Redesigning an antibody against a FeoA-like domain

The binder covers a loop-rich face of its target, the FeoA-like domain-containing protein from Planctomycetota, named for its likeness to a ferrous iron transport protein. A glycine-rich N-terminal loop runs beside short strands and the C-terminal tail, presenting backbone groups, hydrophobic side chains and scattered charges.

Target: MNGTGDGTRIPLTQLLRGQRAVIDAESLTTLSEADRGLLRAMGVHESCELKVCKAGAPCIIEVERTRVGLCGSVASKVLVKPCDGCPAA

Starting antibody Fv: VH: EVQLQQSGPELVKPGASVKMSCKASGYNFTKSFMHWVKQKPGQGLEWIGYIYPLSGYTKYNEKFKGKATLTSDKSSSTAYMELSSLASEDSAVYYCARFALRYGRAYWGQGTLVTVSA VL: NIMMTQSPSSLAVSAGEKVTMSCKSSQSLFFKSLNINELAWYQQKPGQSPKLLIYWASKRASGVPDRFTGSGSGTDFTLTISSVQAEDLAVYYCHQSHPGHTFGGGTKLEIK

Binder residues are marked HC (heavy chain) or LC (light chain) and numbered sequentially along each chain, not by an antibody scheme. Unmarked residues are the target's. Every structure and every effect on binding here is a computer's prediction, not a measurement.

Step 1 is HC F33->Y / LC E38->R / LC S97->R. HC F33 lies against T8, I10 and P82, LC E38 forms salt bridges with R9 and K81, and the LC S97 backbone hydrogen-bonds to R9. Computed binding goes down sharply, and no reliable pose emerges. Arginines facing a basic patch may be repelled, though the added hydroxyl could also be responsible.

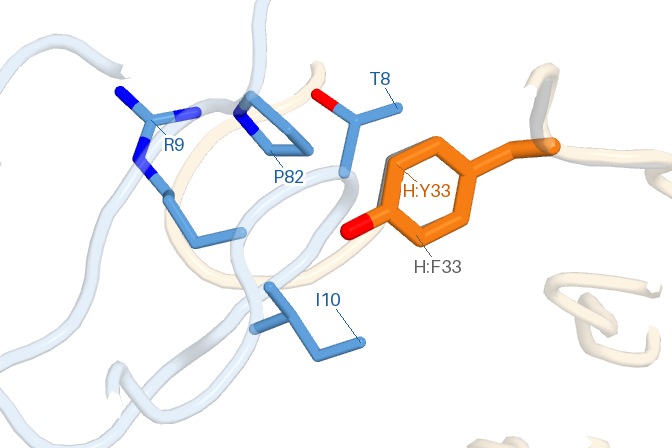
HC F33->Y overlaid on the earlier pose near T8, R9, I10 and P82, with the old side chain gray, the new one orange and target residues blue. Only one of the repeated predictions is pictured each time, with dashes for its possible hydrogen bonds; the text follows the consensus of the predictions, so the two can differ.

Step 2 is HC S32->D / LC F30->M / LC P99->S. HC S32 grazes D84, LC F30 has no regular partner, and LC P99 rests on G5. Computed binding is about level, so the starting design stays. The pose shifts, with the aspartate brushing G3, the serine brushing R9 and the methionine still free. These side chains appear peripheral.

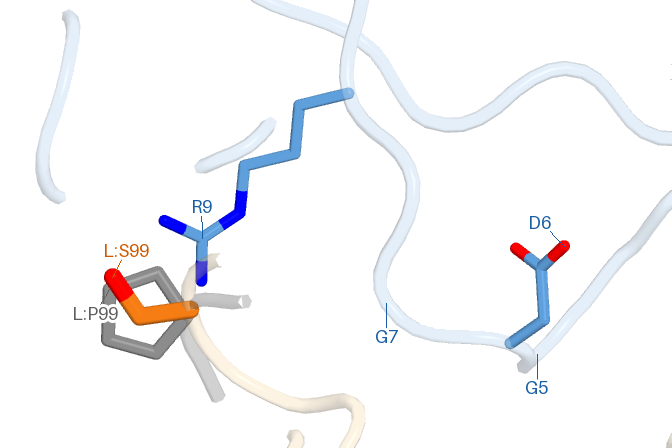
LC P99->S with G5, D6, G7 and R9.

Step 3 is HC Y57->L / LC H101->L. The tyrosine covers I10, P11 and Q14, while the histidine meets G7 and hydrogen-bonds to the T8 backbone. The modelled interaction is essentially unchanged, and the edits are dropped. The leucines retain only I10 and G7, respectively, suggesting that the lost contacts are dispensable here.

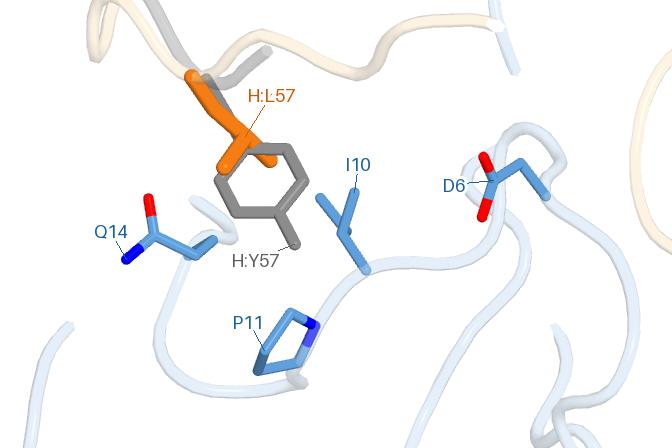
HC Y57->L with D6, I10, P11 and Q14.

Step 4 is HC Y50->L / HC S55->D. HC Y50 lies along G7 and T8 and hydrogen-bonds to the backbone of G7 and R9; HC S55 skims I10 and Q14. The variant is a poorer predicted binder, with no dependable pose. Leucine cannot make the tyrosine's hydrogen bonds, and a charge beside I10 may add to the cost.

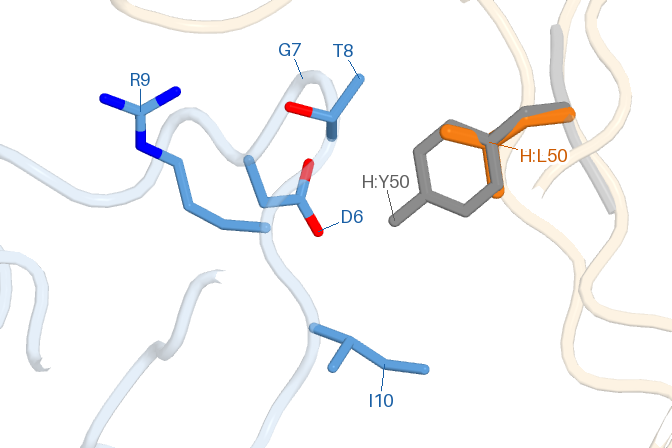
HC Y50->L overlaid on the earlier pose near G7, T8, R9 and I10.

Step 5 is HC L54->Y / HC Y57->L, changing the residue against L16 and the one over I10, P11 and Q14. The variant ties in silico and is set aside. In a shifted pose, the new tyrosine still meets L16 and the leucine reaches I10 and Q14, while HC K59 loses its salt bridge to D6. This edge seems to accept different bulky side chains.

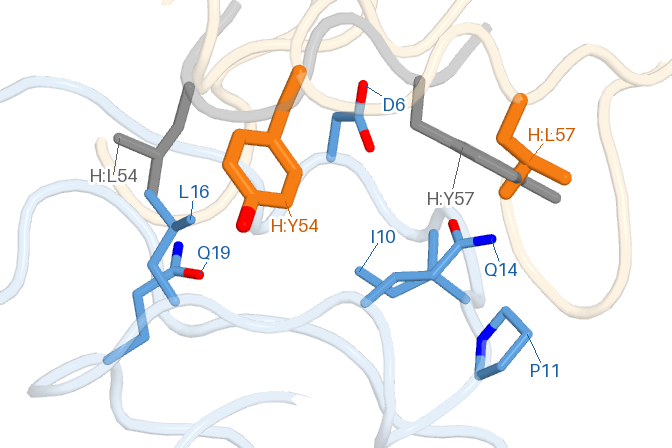
HC L54->Y / HC Y57->L with I10, P11, Q14 and L16.

Step 6 is HC S55->L / HC R102->M. The serine lightly touches I10 and Q14, and the arginine leans on C83. Computed binding hardly moves, and neither edit is kept. The leucine reaches Q14 and L16, and the methionine meets G5, G7 and P87. The pose shifts and HC Y50 loses G7, so gains and losses may cancel.

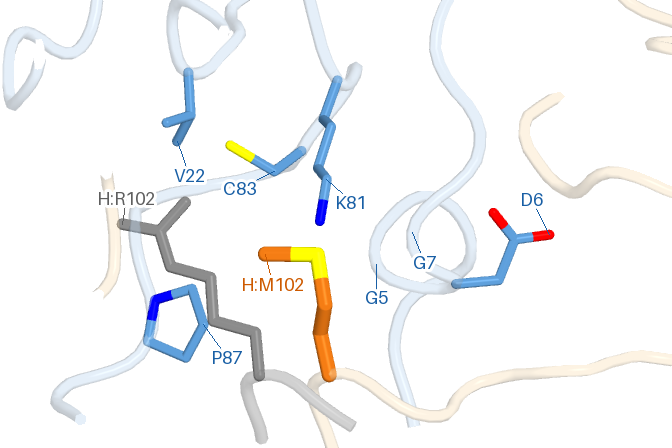
HC R102->M with G5, G7, C83 and P87.

Step 7 is HC F33->N / HC Y50->A. Between them, these rings cover G7 through I10, plus P82. The modelled interaction gets much weaker, and the binder cannot be placed with confidence. Small side chains probably leave the N-terminal loop unsupported, though the two edits' shares are unknown.

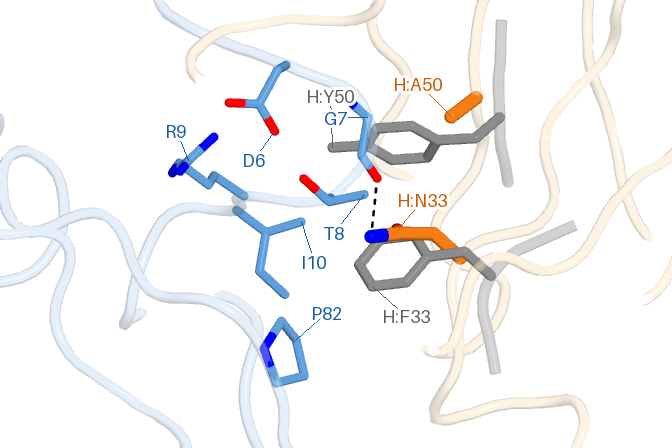
HC F33->N / HC Y50->A with G7, T8, R9, I10 and P82.

Step 8 is HC K31->R / LC S97->T. The lysine just reaches D84, and the serine's backbone bonds to R9. This is a better predicted binder than the start and becomes the best design so far. The arginine settles against D84, the threonine grazes G7, and LC H101 gains a hydrogen bond to T8. Arginine's broad, positive tip may suit the acidic tail, but the pose also shifts and neither edit is tested alone.

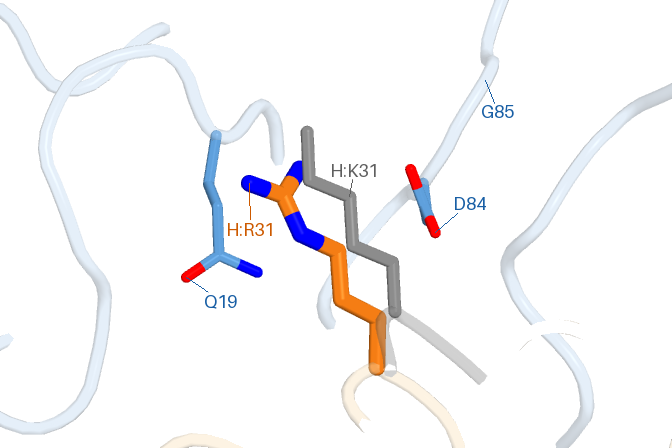
HC K31->R with Q19, D84 and G85.

Step 9 is HC Y52->F / HC Y103->R / LC S33->T. HC Y52 contacts I10 and P82 and hydrogen-bonds to Q19, HC Y103 sits against G3, and LC S33 bonds to the I23 backbone. The variant badly underperforms the best design so far in silico. The phenylalanine keeps only I10 and the arginine finds no lasting partner, while the threonine holds its bond and adds V22 and S47. Losing heavy-chain contacts with nothing to replace them may be the cost.

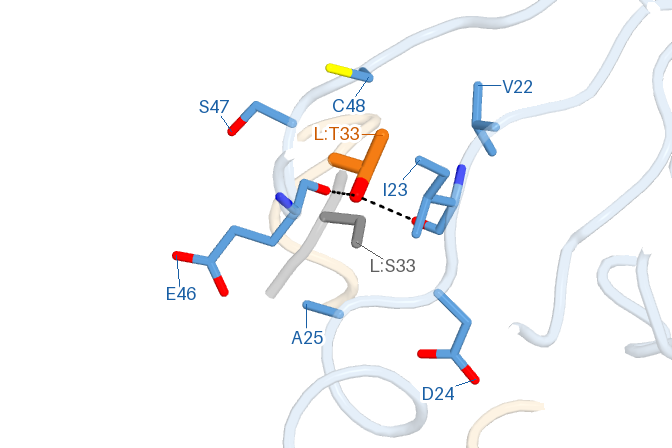
LC S33->T with V22, I23, E46 and S47.

Step 10 is LC F31->I / LC S33->L. The ring spans V22, D24 and K81, and the serine bonds to the I23 backbone. Computed binding goes down. The pose shifts, the isoleucine loses steady contact, and the leucine meets E46 and S47 without a hydrogen bond. LC L34 also leaves V22. This loop probably benefits from the ring's reach, the hydroxyl, or both.

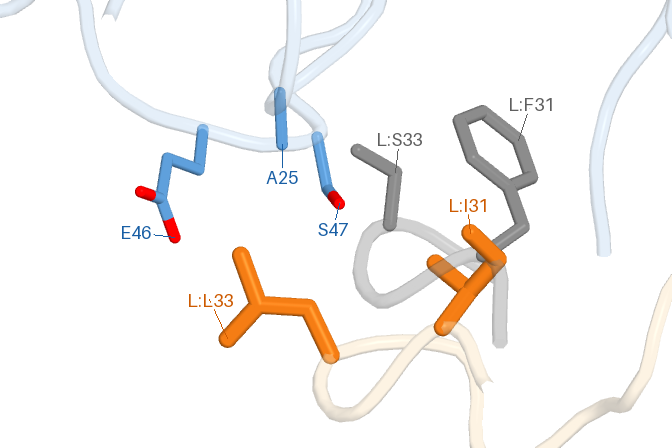
LC F31->I / LC S33->L near A25, E46 and S47, with the old binder overlaid on the new pose.

Step 11 is HC R102->F / HC Y103->R / LC S33->T. HC R102 only skirts T4, G5, D6 and C83, HC Y103 rests on G3, and LC S33 bonds to the I23 backbone. The modelled interaction gets stronger, and all three edits join those of step 8. The phenylalanine nestles against G7, K81 and P87, the arginine brushes T4 and G5, and the threonine bonds to the backbone of I23 and E46. HC R98 gains a salt bridge to D6. Two edits are shared with step 9, so the contrast points to adding the HC F102 ring, which may brace the target's two ends, or to retaining HC Y52.

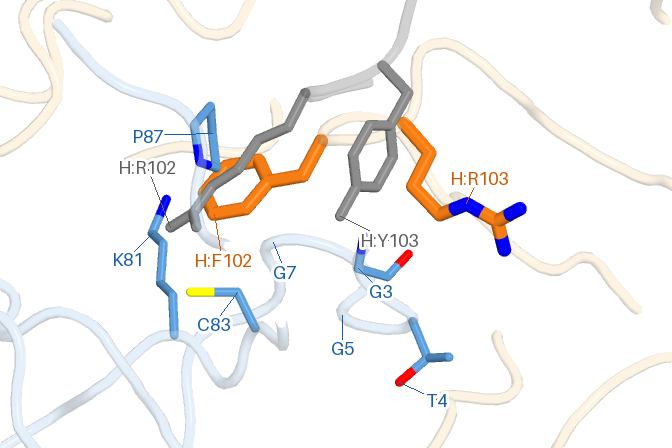
HC R102->F / HC Y103->R with G3, T4, G5, G7, K81 and P87.

Step 12 is HC Y52->R / HC Y57->L. HC Y52 now lies against I10 and L15 and bonds to Q19; HC Y57 covers I10, P11 and Q14. The result is a far poorer predicted binder. The arginine merely bonds to the Q14 backbone, the leucine loses P11, and the HC R98 bridge to D6 disappears. Since HC Y57->L was tolerated earlier, replacing a ring with a charge on this hydrophobic patch is the likelier cause.

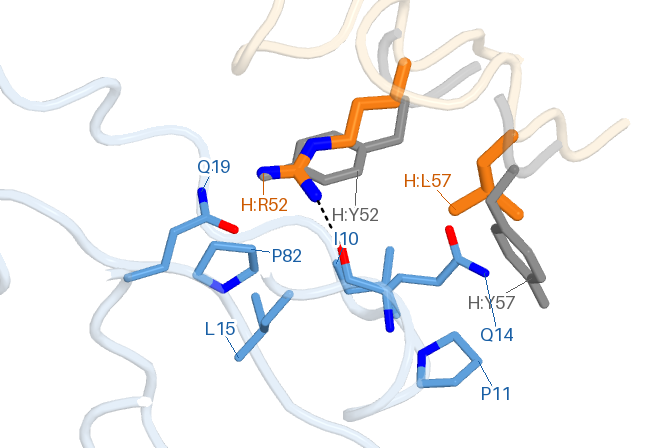
HC Y52->R / HC Y57->L with I10, P11, Q14, L15 and Q19.

Step 13 is HC F33->Y / LC E38->G. The phenylalanine contacts D6, T8, I10 and P82, with a backbone bond to D6, and the glutamate pairs with K81. Computed binding drops steeply, leaving no trustworthy pose. As in step 1, an added hydroxyl and a lost salt bridge are competing explanations.

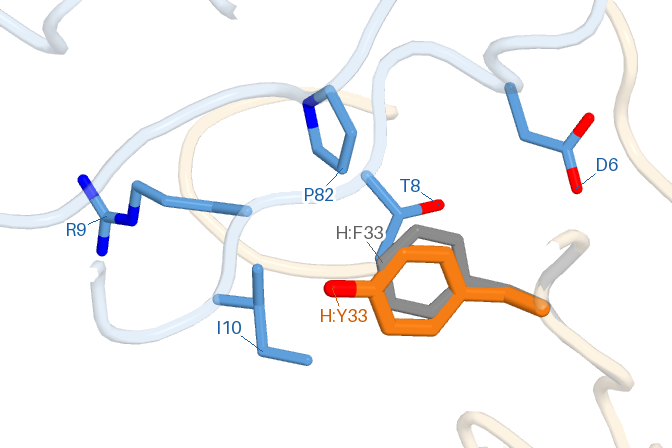
HC F33->Y overlaid on the earlier pose near D6, T8, I10 and P82.

Step 14 is HC F33->Y / LC W56->Y. HC F33 has the same neighbors, and the tryptophan rests on P87. The modelled interaction gets far weaker, again without a credible pose. LC E38 is intact this time, making HC F33->Y the common suspect, although it is never isolated. Its site may have no room for a hydroxyl.

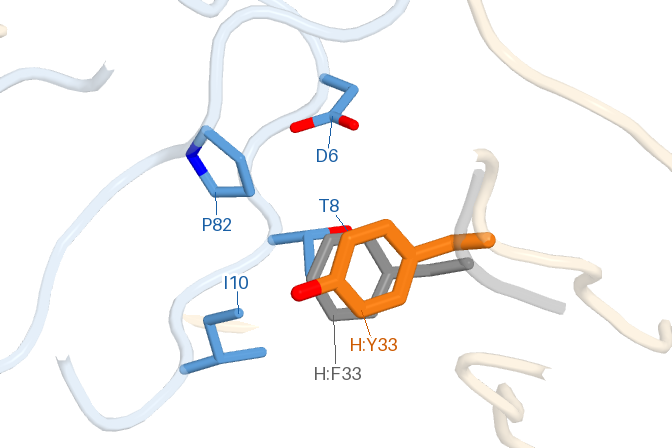
HC F33->Y with D6, T8, I10 and P82.

Step 15 is HC Y52->F / HC L54->G. The tyrosine touches I10 and L15 and bonds to Q19, and the leucine meets L16. The variant outperforms the step 11 design in silico, and both edits are carried forward. The phenylalanine now covers I10, L15 and L16, the glycine only grazes L16, and HC R31 forms hydrogen bonds with Q19 and the R17 backbone. Removing the leucine may let the ring settle in while HC R31 takes over Q19. The same phenylalanine reached only I10 in step 9, so its value appears to depend on its neighbors.

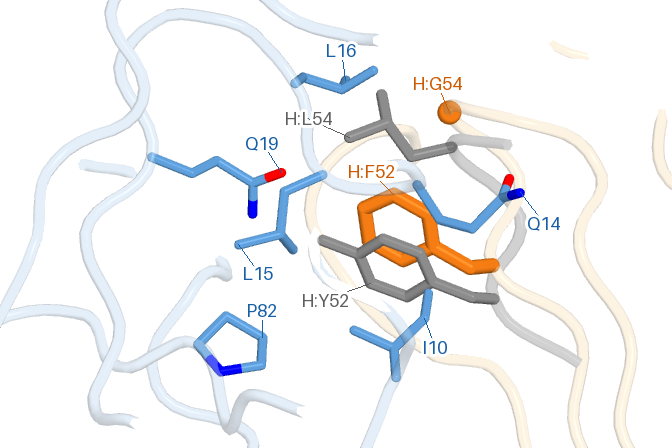
HC Y52->F / HC L54->G with I10, L15, L16 and Q19.

Step 16 is HC T30->L / HC F33->I. The threonine skims L16, and the ring sits among D6, T8, I10 and P82. Computed binding holds roughly steady, so the best design so far stays. The leucine also just skims L16. The isoleucine loses P82 but keeps T8, I10 and the backbone bond to D6, suggesting that a compact hydrophobic group can replace the ring.

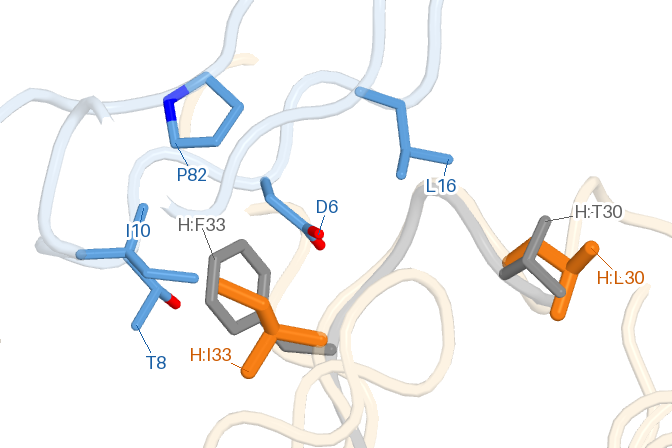
HC T30->L / HC F33->I with D6, T8, I10, L16 and P82.

Step 17 is HC F33->M / HC Y57->M / HC R103->K. HC F33 contacts D6, T8, I10 and P82, HC Y57 covers I10, P11 and Q14, and HC R103 touches G5 and bonds to the D84 backbone. The variant underperforms by a wide margin in silico. Both methionines keep the old partners, and the lysine loses only G5, though HC F52 leaves L15 and HC S55 leaves Q14. The contacts do not explain so large a fall.

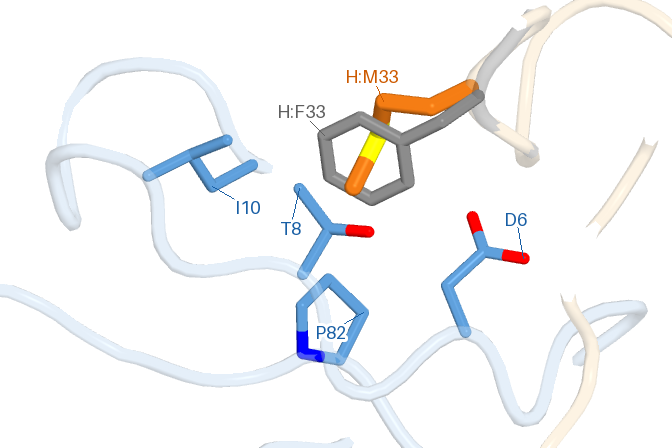
HC F33->M with D6, T8, I10 and P82.

Step 18 is HC F33->H / HC Y57->M / LC E38->Q. The two rings flank I10, reaching P82 and P11 respectively, and the glutamate pairs with K81. This is a much poorer predicted binder. The histidine keeps D6 and T8, the methionine only Q14, and the glutamine trades the salt bridge for hydrogen bonds to K81 and the G7 backbone. Uncovering I10 and weakening the charge pairing could both contribute.

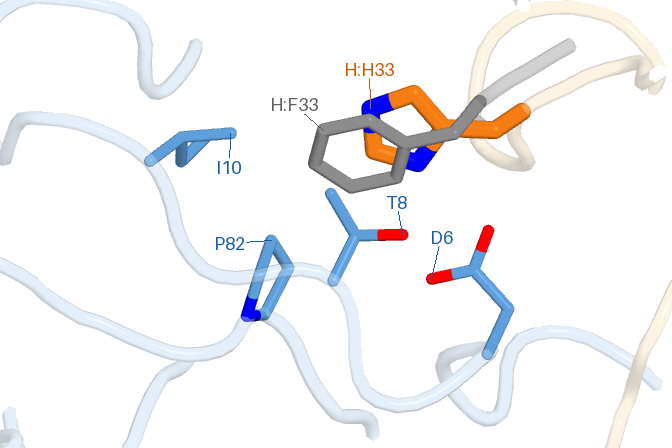
HC F33->H with D6, T8, I10 and P82.

The best design overall comes from step 15 and carries HC K31->R / HC Y52->F / HC L54->G / HC R102->F / HC Y103->R / LC S33->T / LC S97->T. It is a far better predicted binder than the start, with a confidently modelled interface.

Final design: VH: EVQLQQSGPELVKPGASVKMSCKASGYNFTRSFMHWVKQKPGQGLEWIGYIFPGSGYTKYNEKFKGKATLTSDKSSSTAYMELSSLASEDSAVYYCARFALFRGRAYWGQGTLVTVSA VL: NIMMTQSPSSLAVSAGEKVTMSCKSSQSLFFKTLNINELAWYQQKPGQSPKLLIYWASKRASGVPDRFTGSGSGTDFTLTISSVQAEDLAVYYCHQTHPGHTFGGGTKLEIK

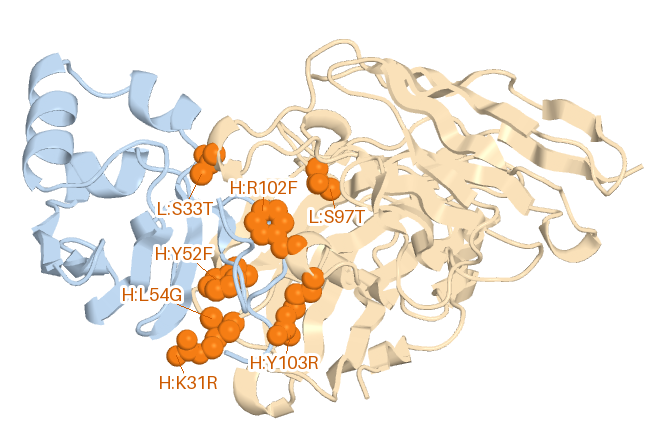
The whole final complex, with the target pale blue, the binder pale orange and side chains that differ from the start as orange spheres.

The predictions favor hydrophobic cover over T8, I10, L15 and L16: phenylalanine or isoleucine at HC 33, tyrosine at HC 50 to bond with the R9 backbone, and a ring at HC 52, best seen as phenylalanine alongside glycine at HC 54. They also favor rings at HC 102, against G7 and K81, and at LC 31, over V22. Around these, the best design places arginine at HC 31 by R17 and Q19, arginine at HC 98 opposite D6, glutamate at LC 38 opposite K81, and a small hydroxyl side chain at LC 33 for the I23 and E46 backbone.

Because edits always come in groups, the warnings are inferences. The predictions argue against polar side chains, including tyrosine, at HC 33, losing the ring at HC 50 or LC 31, a positive charge at HC 52, and removing the acid at LC 38. Methionine at HC 33 or HC 57 is also suspect, since it appears only in designs with much weaker computed binding.